Engineer: What is the target, and where does the binder sit?

Analyst: It is an AlpA family transcriptional regulator from Desulfovibrionaceae. The binder, an antibody Fv, covers a mostly helical surface with adjoining loop and strand residues. All structures and binding effects here are computed, not measured.

Engineer: The target sequence is: MHVDAYADLEKTLPPILSRTEVPKLTGGLISAGRLANLDCEGKGPRRITLGRKVGYTRADFIAWMRSRGGQSEAEG

The starting binder is: VH: QVQLQESGPGLVKPSQTLSLTCSFSGFSLSDYANALGWIRQPSGKGLEWLAHIEGHDTIDYNPSLKSRLTISKDTSKNQVSLKITSVTAADTAVYFCAHLSLDSLSFDYWGQGTLVTVSS VL: DIQMTQSTSSLSASVGDRVTITCRASQSINNNLNWYQQKPGKAVKLLIYDASNLESGVPSRFSGSGSGTDYTLTISSLQQEDFATYFCQQVFRRPTTFGQGTKLEIK

The two are predicted to dock like this:
Amino acid sequence: MHVDAYADLEKTLPPILSRTEVPKLTGGLISAGRLANLDCEGKGPRRITLGRKVGYTRADFIAWMRSRGGQSEAEG
Amino acid sequence: QVQLQESGPGLVKPSQTLSLTCSFSGFSLSDYANALGWIRQPSGKGLEWLAHIEGHDTIDYNPSLKSRLTISKDTSKNQVSLKITSVTAADTAVYFCAHLSLDSLSFDYWGQGTLVTVSS
Amino acid sequence: DIQMTQSTSSLSASVGDRVTITCRASQSINNNLNWYQQKPGKAVKLLIYDASNLESGVPSRFSGSGSGTDYTLTISSLQQEDFATYFCQQVFRRPTTFGQGTKLEIK
């Protein structure tokens, strides 16, 4: 049995998130400024851009969150 | 139209607390795209980033100065304040506030700066 | 901290000249570099973000290039209003840091 803490988040996120919407959509788990710094370092989610705006697909953002998170999965 | 204006004491004595206020218009700190930062420039020297504040009170300080810095905002007045404790002559500088775009991590609008001199 | 070095503190040029200003980072910053213009008594102005993107309203004679640790700001045909001090800034890692500045004097 596996518990995925991000499963509920995946159901509520829009298909594309802007970087500056991330704080609101994640209950403040990561600030726009911190995410921007991670993107500069190449440590953020795969990016999409439109002009100077930065965003992410839901799938790429959730995969990135899981790769950073330290949540233990329960034994099934 | 984005506008920023710094206000400060001009002269501060050593060991006291330096207090600065940035009054701004043309953007909102409740928009997560916007932050407001403080940068200083000692005479004839380069620029040093001090701190910035994002919407919903996310704050980042220069680690070398963090123990002496406090940044805060008053959204009802469109103001951001910076305090620097235990000042010395090394804190003499022109102090700027500037809008930080969190989309590009660039300071795209600046105030004209205010000179603060730390002297006995 | 990442140190940003502008090896030339001052240079002189004539109107119409092509001018280059250089900036070197103490480690690779992956094009996370901005350029600013500072004139006495005026607000600092953003020119270039992300090493090569021209900020809206900045004349096309300004351009940025470079990679890794080495970056340049180029003014292709110098105008009288370009007399100013120019700063680079890295935004790759906290704390963000600036170069010492290059003062451009027009003869």

Analyst: Numbering is sequential along each chain. Binder residues carry HC or LC for heavy or light chain; all others are the target's. Each design is compared with the baseline, the best so far.

Engineer: LC Arg94, in CDR-L3, only grazes Asn37. Would glutamine in its place tighten or loosen the grip on the target?

Analyst: Tighten it, by prediction, so this becomes the baseline. Glutamine also just brushes Asn37, and HC Leu105 loses its contact with that residue. The contacts do not explain the gain.

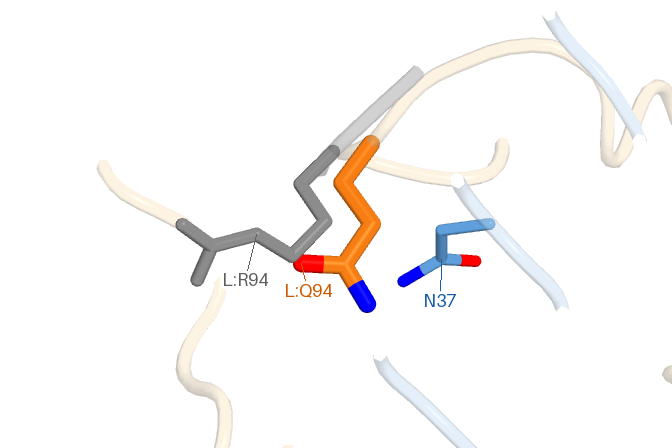
Glutamine (orange) in place of LC Arg94 (gray), with the target's Asn37 in blue. Here and below, any dashes link polar atoms that lie close in one sampled model; the description keeps to bonds found in a majority of the models.

Engineer: LC Tyr49, in the framework, rests against Arg52. What is the impact of phenylalanine there?

Analyst: Predicted binding strength is essentially unaffected, and the baseline stays. Phenylalanine keeps the contact, suggesting that the hydroxyl is dispensable.

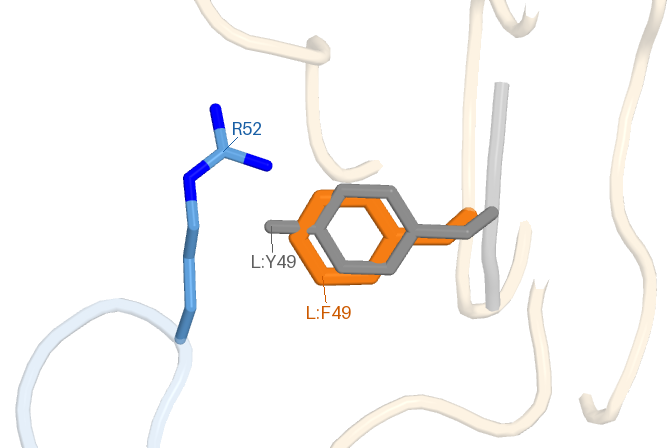
Phenylalanine in place of LC Tyr49, with Arg52.

Engineer: HC Leu105, in CDR-H3, lies against Ala36. Is methionine in its place a gain or a loss?

Analyst: Seemingly neither; a computed wash, so leucine stays. Methionine touches Ala36 and Cys40, and HC Leu102 now meets Gly33. One medium-sized hydrophobic side chain probably stands in for another on this helix.

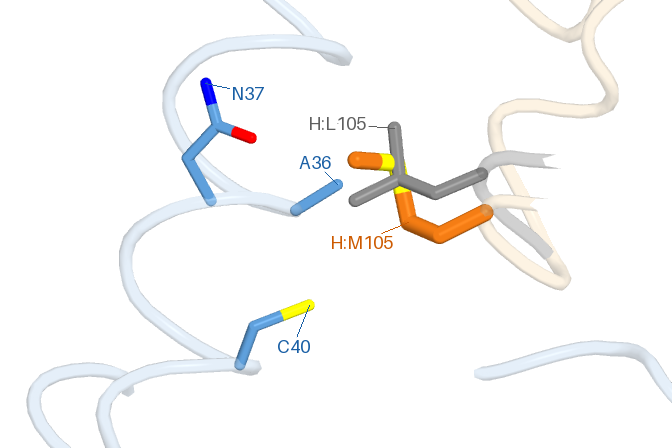
Methionine in place of HC Leu105, with Ala36, Asn37 and Cys40.

Engineer: With aspartate in place of LC Tyr49, whose ring meets Arg52, is the design predicted to bind more strongly?

Analyst: No, it appears comparable, and tyrosine stays. Aspartate keeps the contact and adds a salt bridge, while the backbones of LC Asn53 and LC Leu54 gain hydrogen bonds to Arg52. These may only repay the cost of losing the ring and stripping water from a charge.

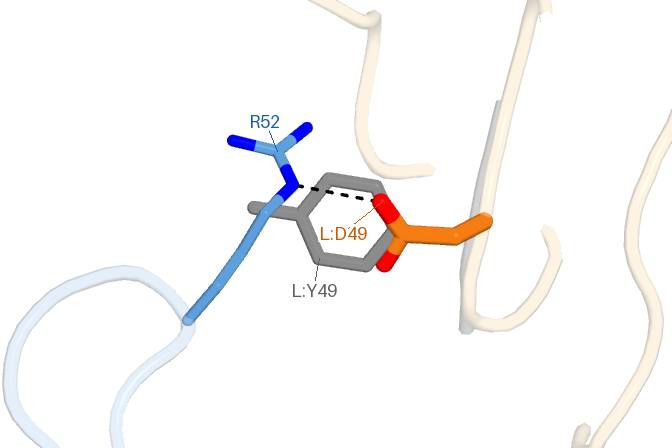
Aspartate in place of LC Tyr49, with Arg52.

Engineer: HC Ala33, in CDR-H1, sits against Thr20. What's the effect of threonine there?

Analyst: Negative, as modelled, so alanine stays. This design cannot be placed reliably on the target, leaving its contacts unknown. A branched side chain may be too large for the space.

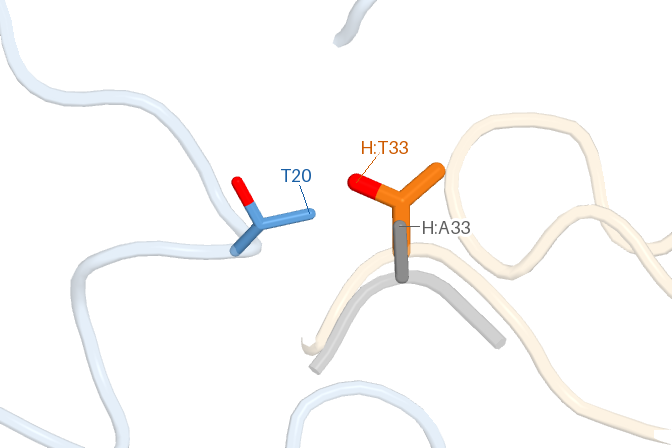
Threonine in place of HC Ala33, with Thr20.

Engineer: LC Arg93, in CDR-L3, forms a salt bridge with Glu41. Can asparagine in its place be regarded as beneficial?

Analyst: No, it is predicted to be inconsequential and is not kept. Asparagine hardly reaches Glu41, so the salt bridge seems to contribute little in this baseline.

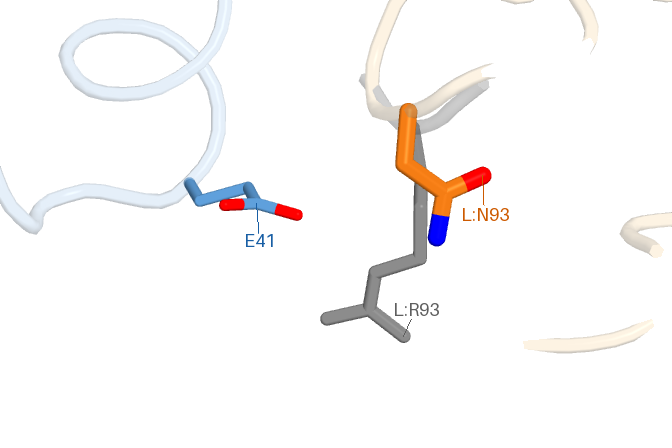
Asparagine in place of LC Arg93, with Glu41.

Engineer: Next door, LC Phe92 leans on Cys40 and Glu41. Would histidine there tighten or loosen the grip?

Analyst: Tighten it, by a large predicted margin, and histidine joins the baseline. It stays against Glu41 and hydrogen bonds to the backbone of Cys40. A polar ring probably suits this spot because it can satisfy a backbone group, which phenylalanine cannot.

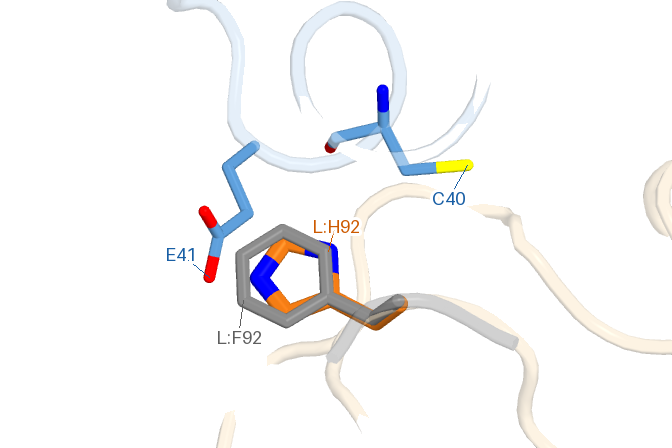
Histidine in place of LC Phe92, with Cys40 and Glu41.

Engineer: In this baseline HC Leu105 touches both Ala36 and Asn37. How does tyrosine in its place affect binding strength?

Analyst: Computed binding strength decreases, so leucine remains. Tyrosine keeps both contacts, reaches Cys40 and hydrogen bonds to Asn37, while HC Ser104 gains a hydrogen bond to Arg52. Accommodating the bulky ring may cost more than those additions return.

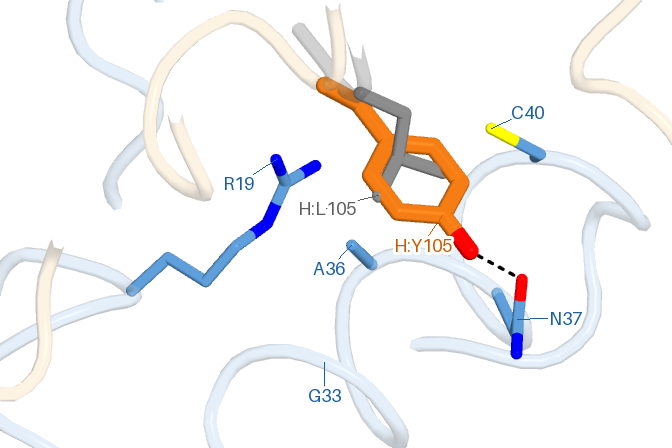
Tyrosine in place of HC Leu105, with target residues including Ala36, Asn37 and Cys40.

Engineer: LC Glu55, in CDR-L2, makes a salt bridge with Arg52. Is tyrosine there a gain or a loss, in your view?

Analyst: A large predicted loss, so glutamate stays. Tyrosine finds no lasting contact with the target. The heavy chain shifts too: HC Tyr32 trades Pro23 for Thr20 and Glu21, HC Ala33 leaves Thr20, and HC Glu54 touches Ser31 but loses its hydrogen bond to it. The charge pair probably helps position the whole Fv.

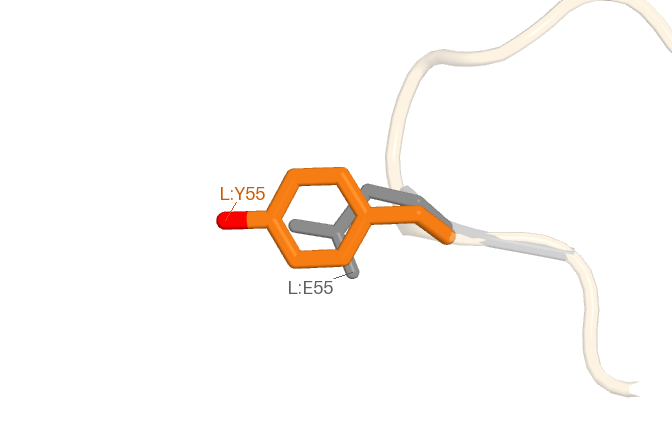
Tyrosine in place of LC Glu55, with the old binder laid onto the new pose and no target residue near enough to draw.

Engineer: LC Gln94 lightly brushes Asn37. Is a design with threonine in its place predicted to bind more strongly?

Analyst: No, it appears to bind far more weakly, and glutamine is retained. Threonine has no consistent target contact, and HC Asp60 loses a salt bridge with Arg34, although HC Tyr32 picks up Thr20. Branching close to the backbone may disturb CDR-L3 and its neighbours.

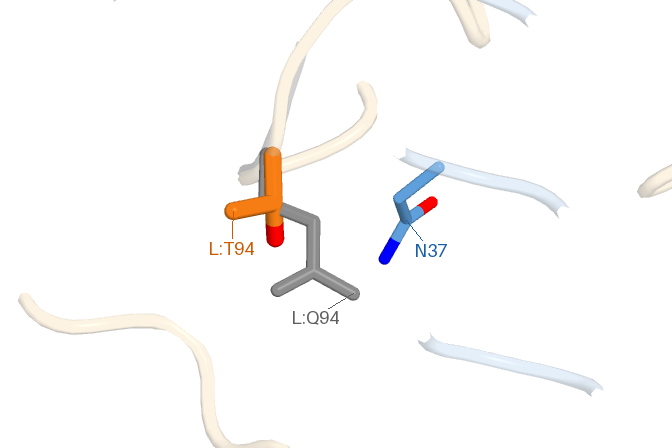
Threonine in place of LC Gln94, with Asn37.

Engineer: LC Asn32, in CDR-L1, touches Cys40 and hydrogen bonds to its backbone. What's the effect of isoleucine there?

Analyst: Strongly negative in the prediction, so asparagine stays. No dependable bound arrangement emerges. Isoleucine's side chain cannot make that hydrogen bond, and its shape may also fit poorly.

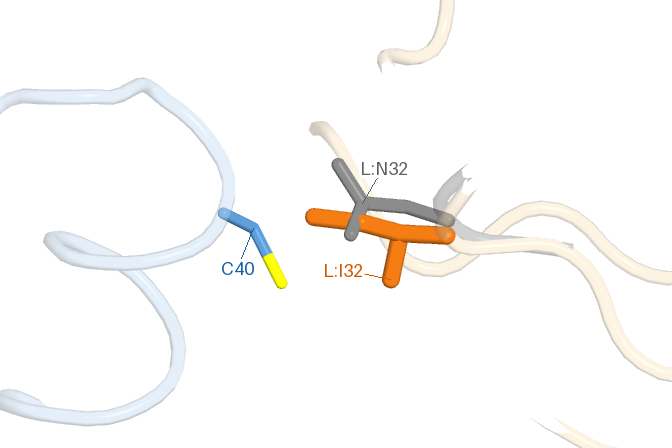
Isoleucine in place of LC Asn32, laid onto the earlier design's pose, with Cys40.

Engineer: Can valine in place of HC Leu105, which covers Ala36 and Asn37, be regarded as beneficial?

Analyst: No, it is expected to be detrimental and is dropped. Valine touches only Cys40. Elsewhere, HC Tyr32 meets Thr20, HC Leu102 meets Gly33, and HC Ser101 hydrogen bonds to Arg52. Valine may be too short to fill leucine's space.

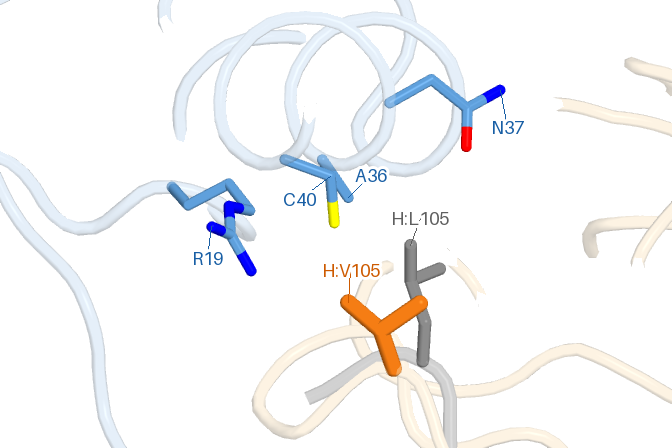
Valine in place of HC Leu105, with Arg19, Ala36, Asn37 and Cys40.

Engineer: Would histidine in place of LC Asn32, the hydrogen bond partner of the Cys40 backbone, tighten or loosen the grip?

Analyst: Loosen it greatly, as modelled, so the baseline holds. Histidine keeps both the hydrogen bond and the packing, so the contacts do not account for the loss. Taken with isoleucine, it suggests that asparagine's particular size and shape matter.

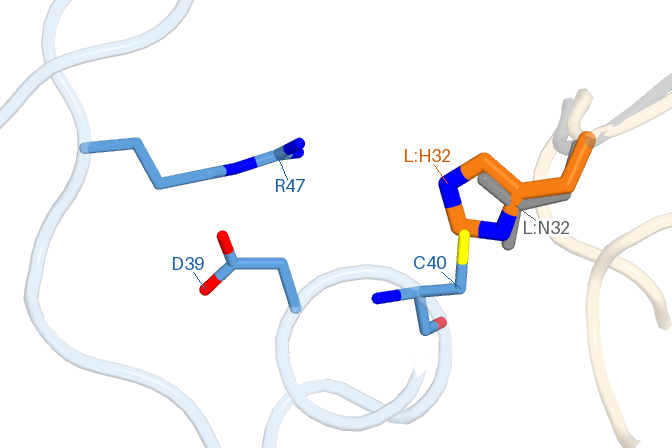
Histidine in place of LC Asn32, with Asp39, Cys40 and Arg47.

Engineer: HC Ser101, in CDR-H3, has no persistent contact with the target. What is the impact of aspartate in its place?

Analyst: Predicted binding strength increases, and the substitution enters the baseline. Aspartate lies against Arg52 and forms a salt bridge with it. HC Asp103 also settles against Arg52, and LC Arg93 against Glu41. The likely benefit is a charge pair added without giving up an existing contact.

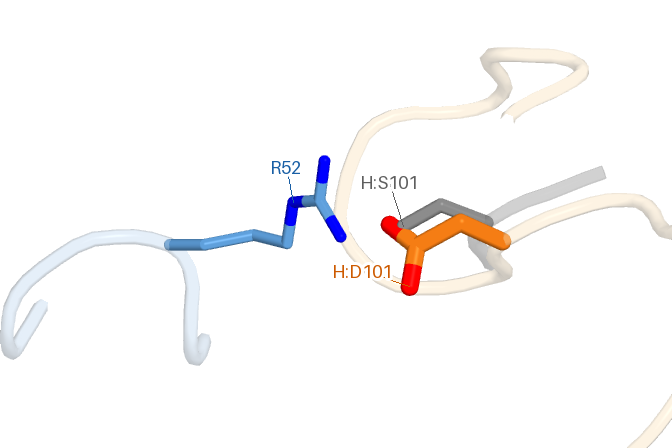
Aspartate in place of HC Ser101, with Arg52.

Engineer: HC Asp103, in the same loop, touches Arg52, forms a salt bridge with Lys53 and hydrogen bonds to the Val54 backbone, while its own backbone bonds to Arg19. Is tyrosine there a gain or a loss?

Analyst: Seemingly a loss, going by the prediction, so aspartate stays. Tyrosine keeps the Arg19 bond, hydrogen bonds to Ser18 and Thr20, and spreads over Arg19, Thr20, Arg52, Lys53 and Val54. But the salt bridge and the Val54 bond disappear, and LC His92 comes away from Glu41. Broader coverage probably cannot replace a negative charge on this basic patch.

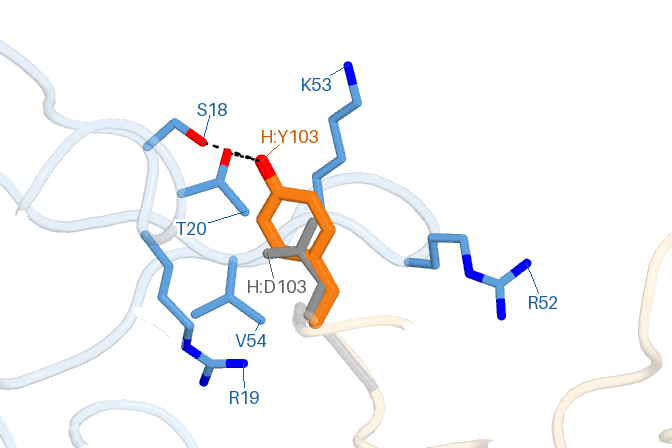
Tyrosine in place of HC Asp103, with Ser18, Arg19, Thr20, Arg52, Lys53 and Val54.

Engineer: LC Asn30, in CDR-L1, just skims Cys40. With glycine in its place, is the design predicted to bind more strongly?

Analyst: No, it appears comparable, and the baseline is unchanged. Glycine makes no regular contact, so that slight touch probably matters little.

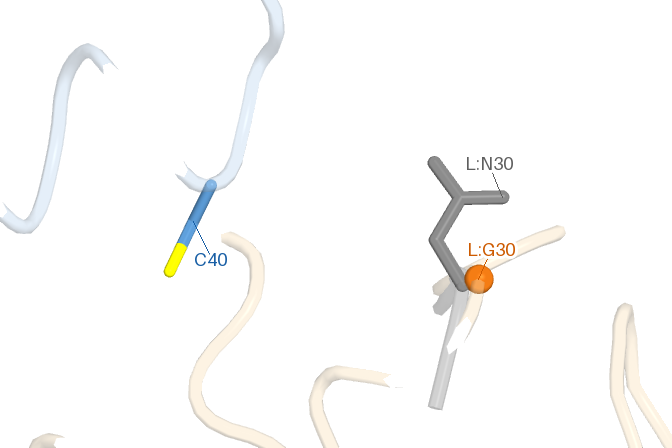
Glycine in place of LC Asn30, with Cys40.

Engineer: LC Asp50, in CDR-L2, has no stable partner on the target. What's the effect of tyrosine there?

Analyst: Neutral, as computed, so aspartate remains. Tyrosine finds no partner either, suggesting that this position lies outside the working interface.

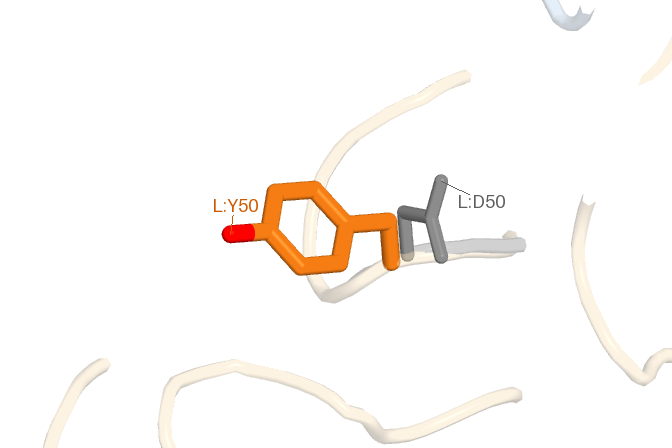
Tyrosine in place of LC Asp50, with no target residue near enough to draw.

Engineer: LC Arg93 now rests on Glu41 as well as pairing with its charge. Can glycine in its place be regarded as beneficial?

Analyst: No, it is predicted to be detrimental, and arginine stays. Glycine scarcely meets Glu41, and LC His92 loses its contact there, though LC Gln94 gains a hydrogen bond to Asn37. Since asparagine is tolerated, albeit in an earlier baseline, added loop flexibility may matter more than the missing charge.

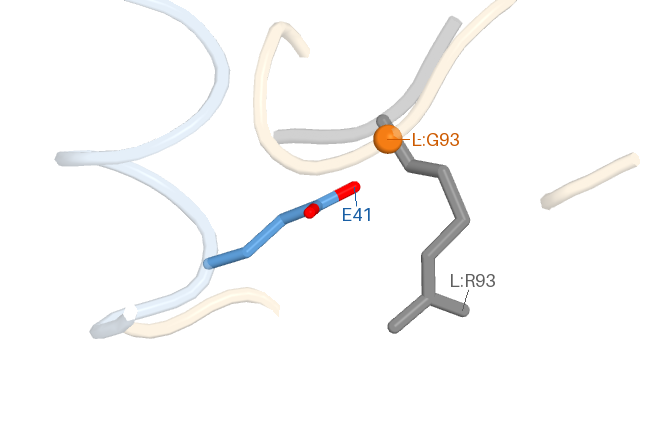
Glycine in place of LC Arg93, with Glu41.

Engineer: Which design is best overall?

Analyst: The one with glutamine in place of LC Arg94, histidine in place of LC Phe92 and aspartate in place of HC Ser101. It is predicted to bind far better than the start, and its interface is modelled with confidence.

Its sequence is: VH: QVQLQESGPGLVKPSQTLSLTCSFSGFSLSDYANALGWIRQPSGKGLEWLAHIEGHDTIDYNPSLKSRLTISKDTSKNQVSLKITSVTAADTAVYFCAHLDLDSLSFDYWGQGTLVTVSS VL: DIQMTQSTSSLSASVGDRVTITCRASQSINNNLNWYQQKPGKAVKLLIYDASNLESGVPSRFSGSGSGTDYTLTISSLQQEDFATYFCQQVHRQPTTFGQGTKLEIK

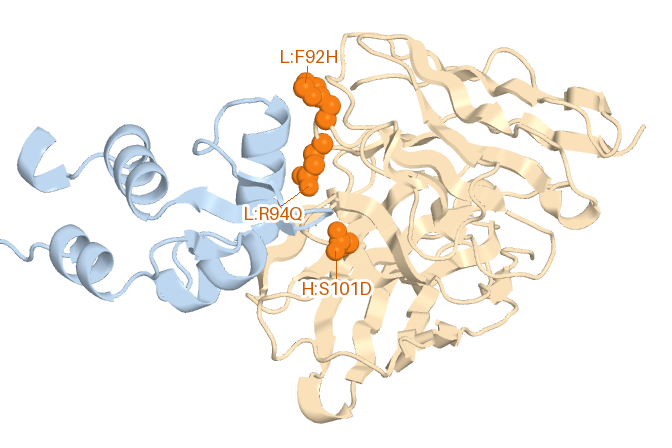
The whole final complex, with the target pale blue, the binder pale orange and the side chains that differ from the start as orange spheres.

Engineer: What does this target want from a binder?

Analyst: The predictions favor acidic side chains around its basic residues: LC Glu55, HC Asp101 and HC Asp108 at Arg52, HC Asp103 at Lys53, and HC Asp60 at Arg34. At the Cys40 backbone they favor well-fitting hydrogen bond partners, LC Asn32 and LC His92, with LC Gln94 nearby against Asn37. They also prefer a medium-sized hydrophobic residue, leucine or methionine, at HC position 105, and the small HC Ala33 against Thr20.

They disfavor tyrosine in place of LC Glu55 or HC Asp103, threonine in place of HC Ala33 or LC Gln94, and glycine in place of LC Arg93. The same goes for bulkier replacements for LC Asn32, and for a shorter or aromatic side chain in place of HC Leu105. Extra contacts alone do not improve predicted binding; charge and fit appear to count for more.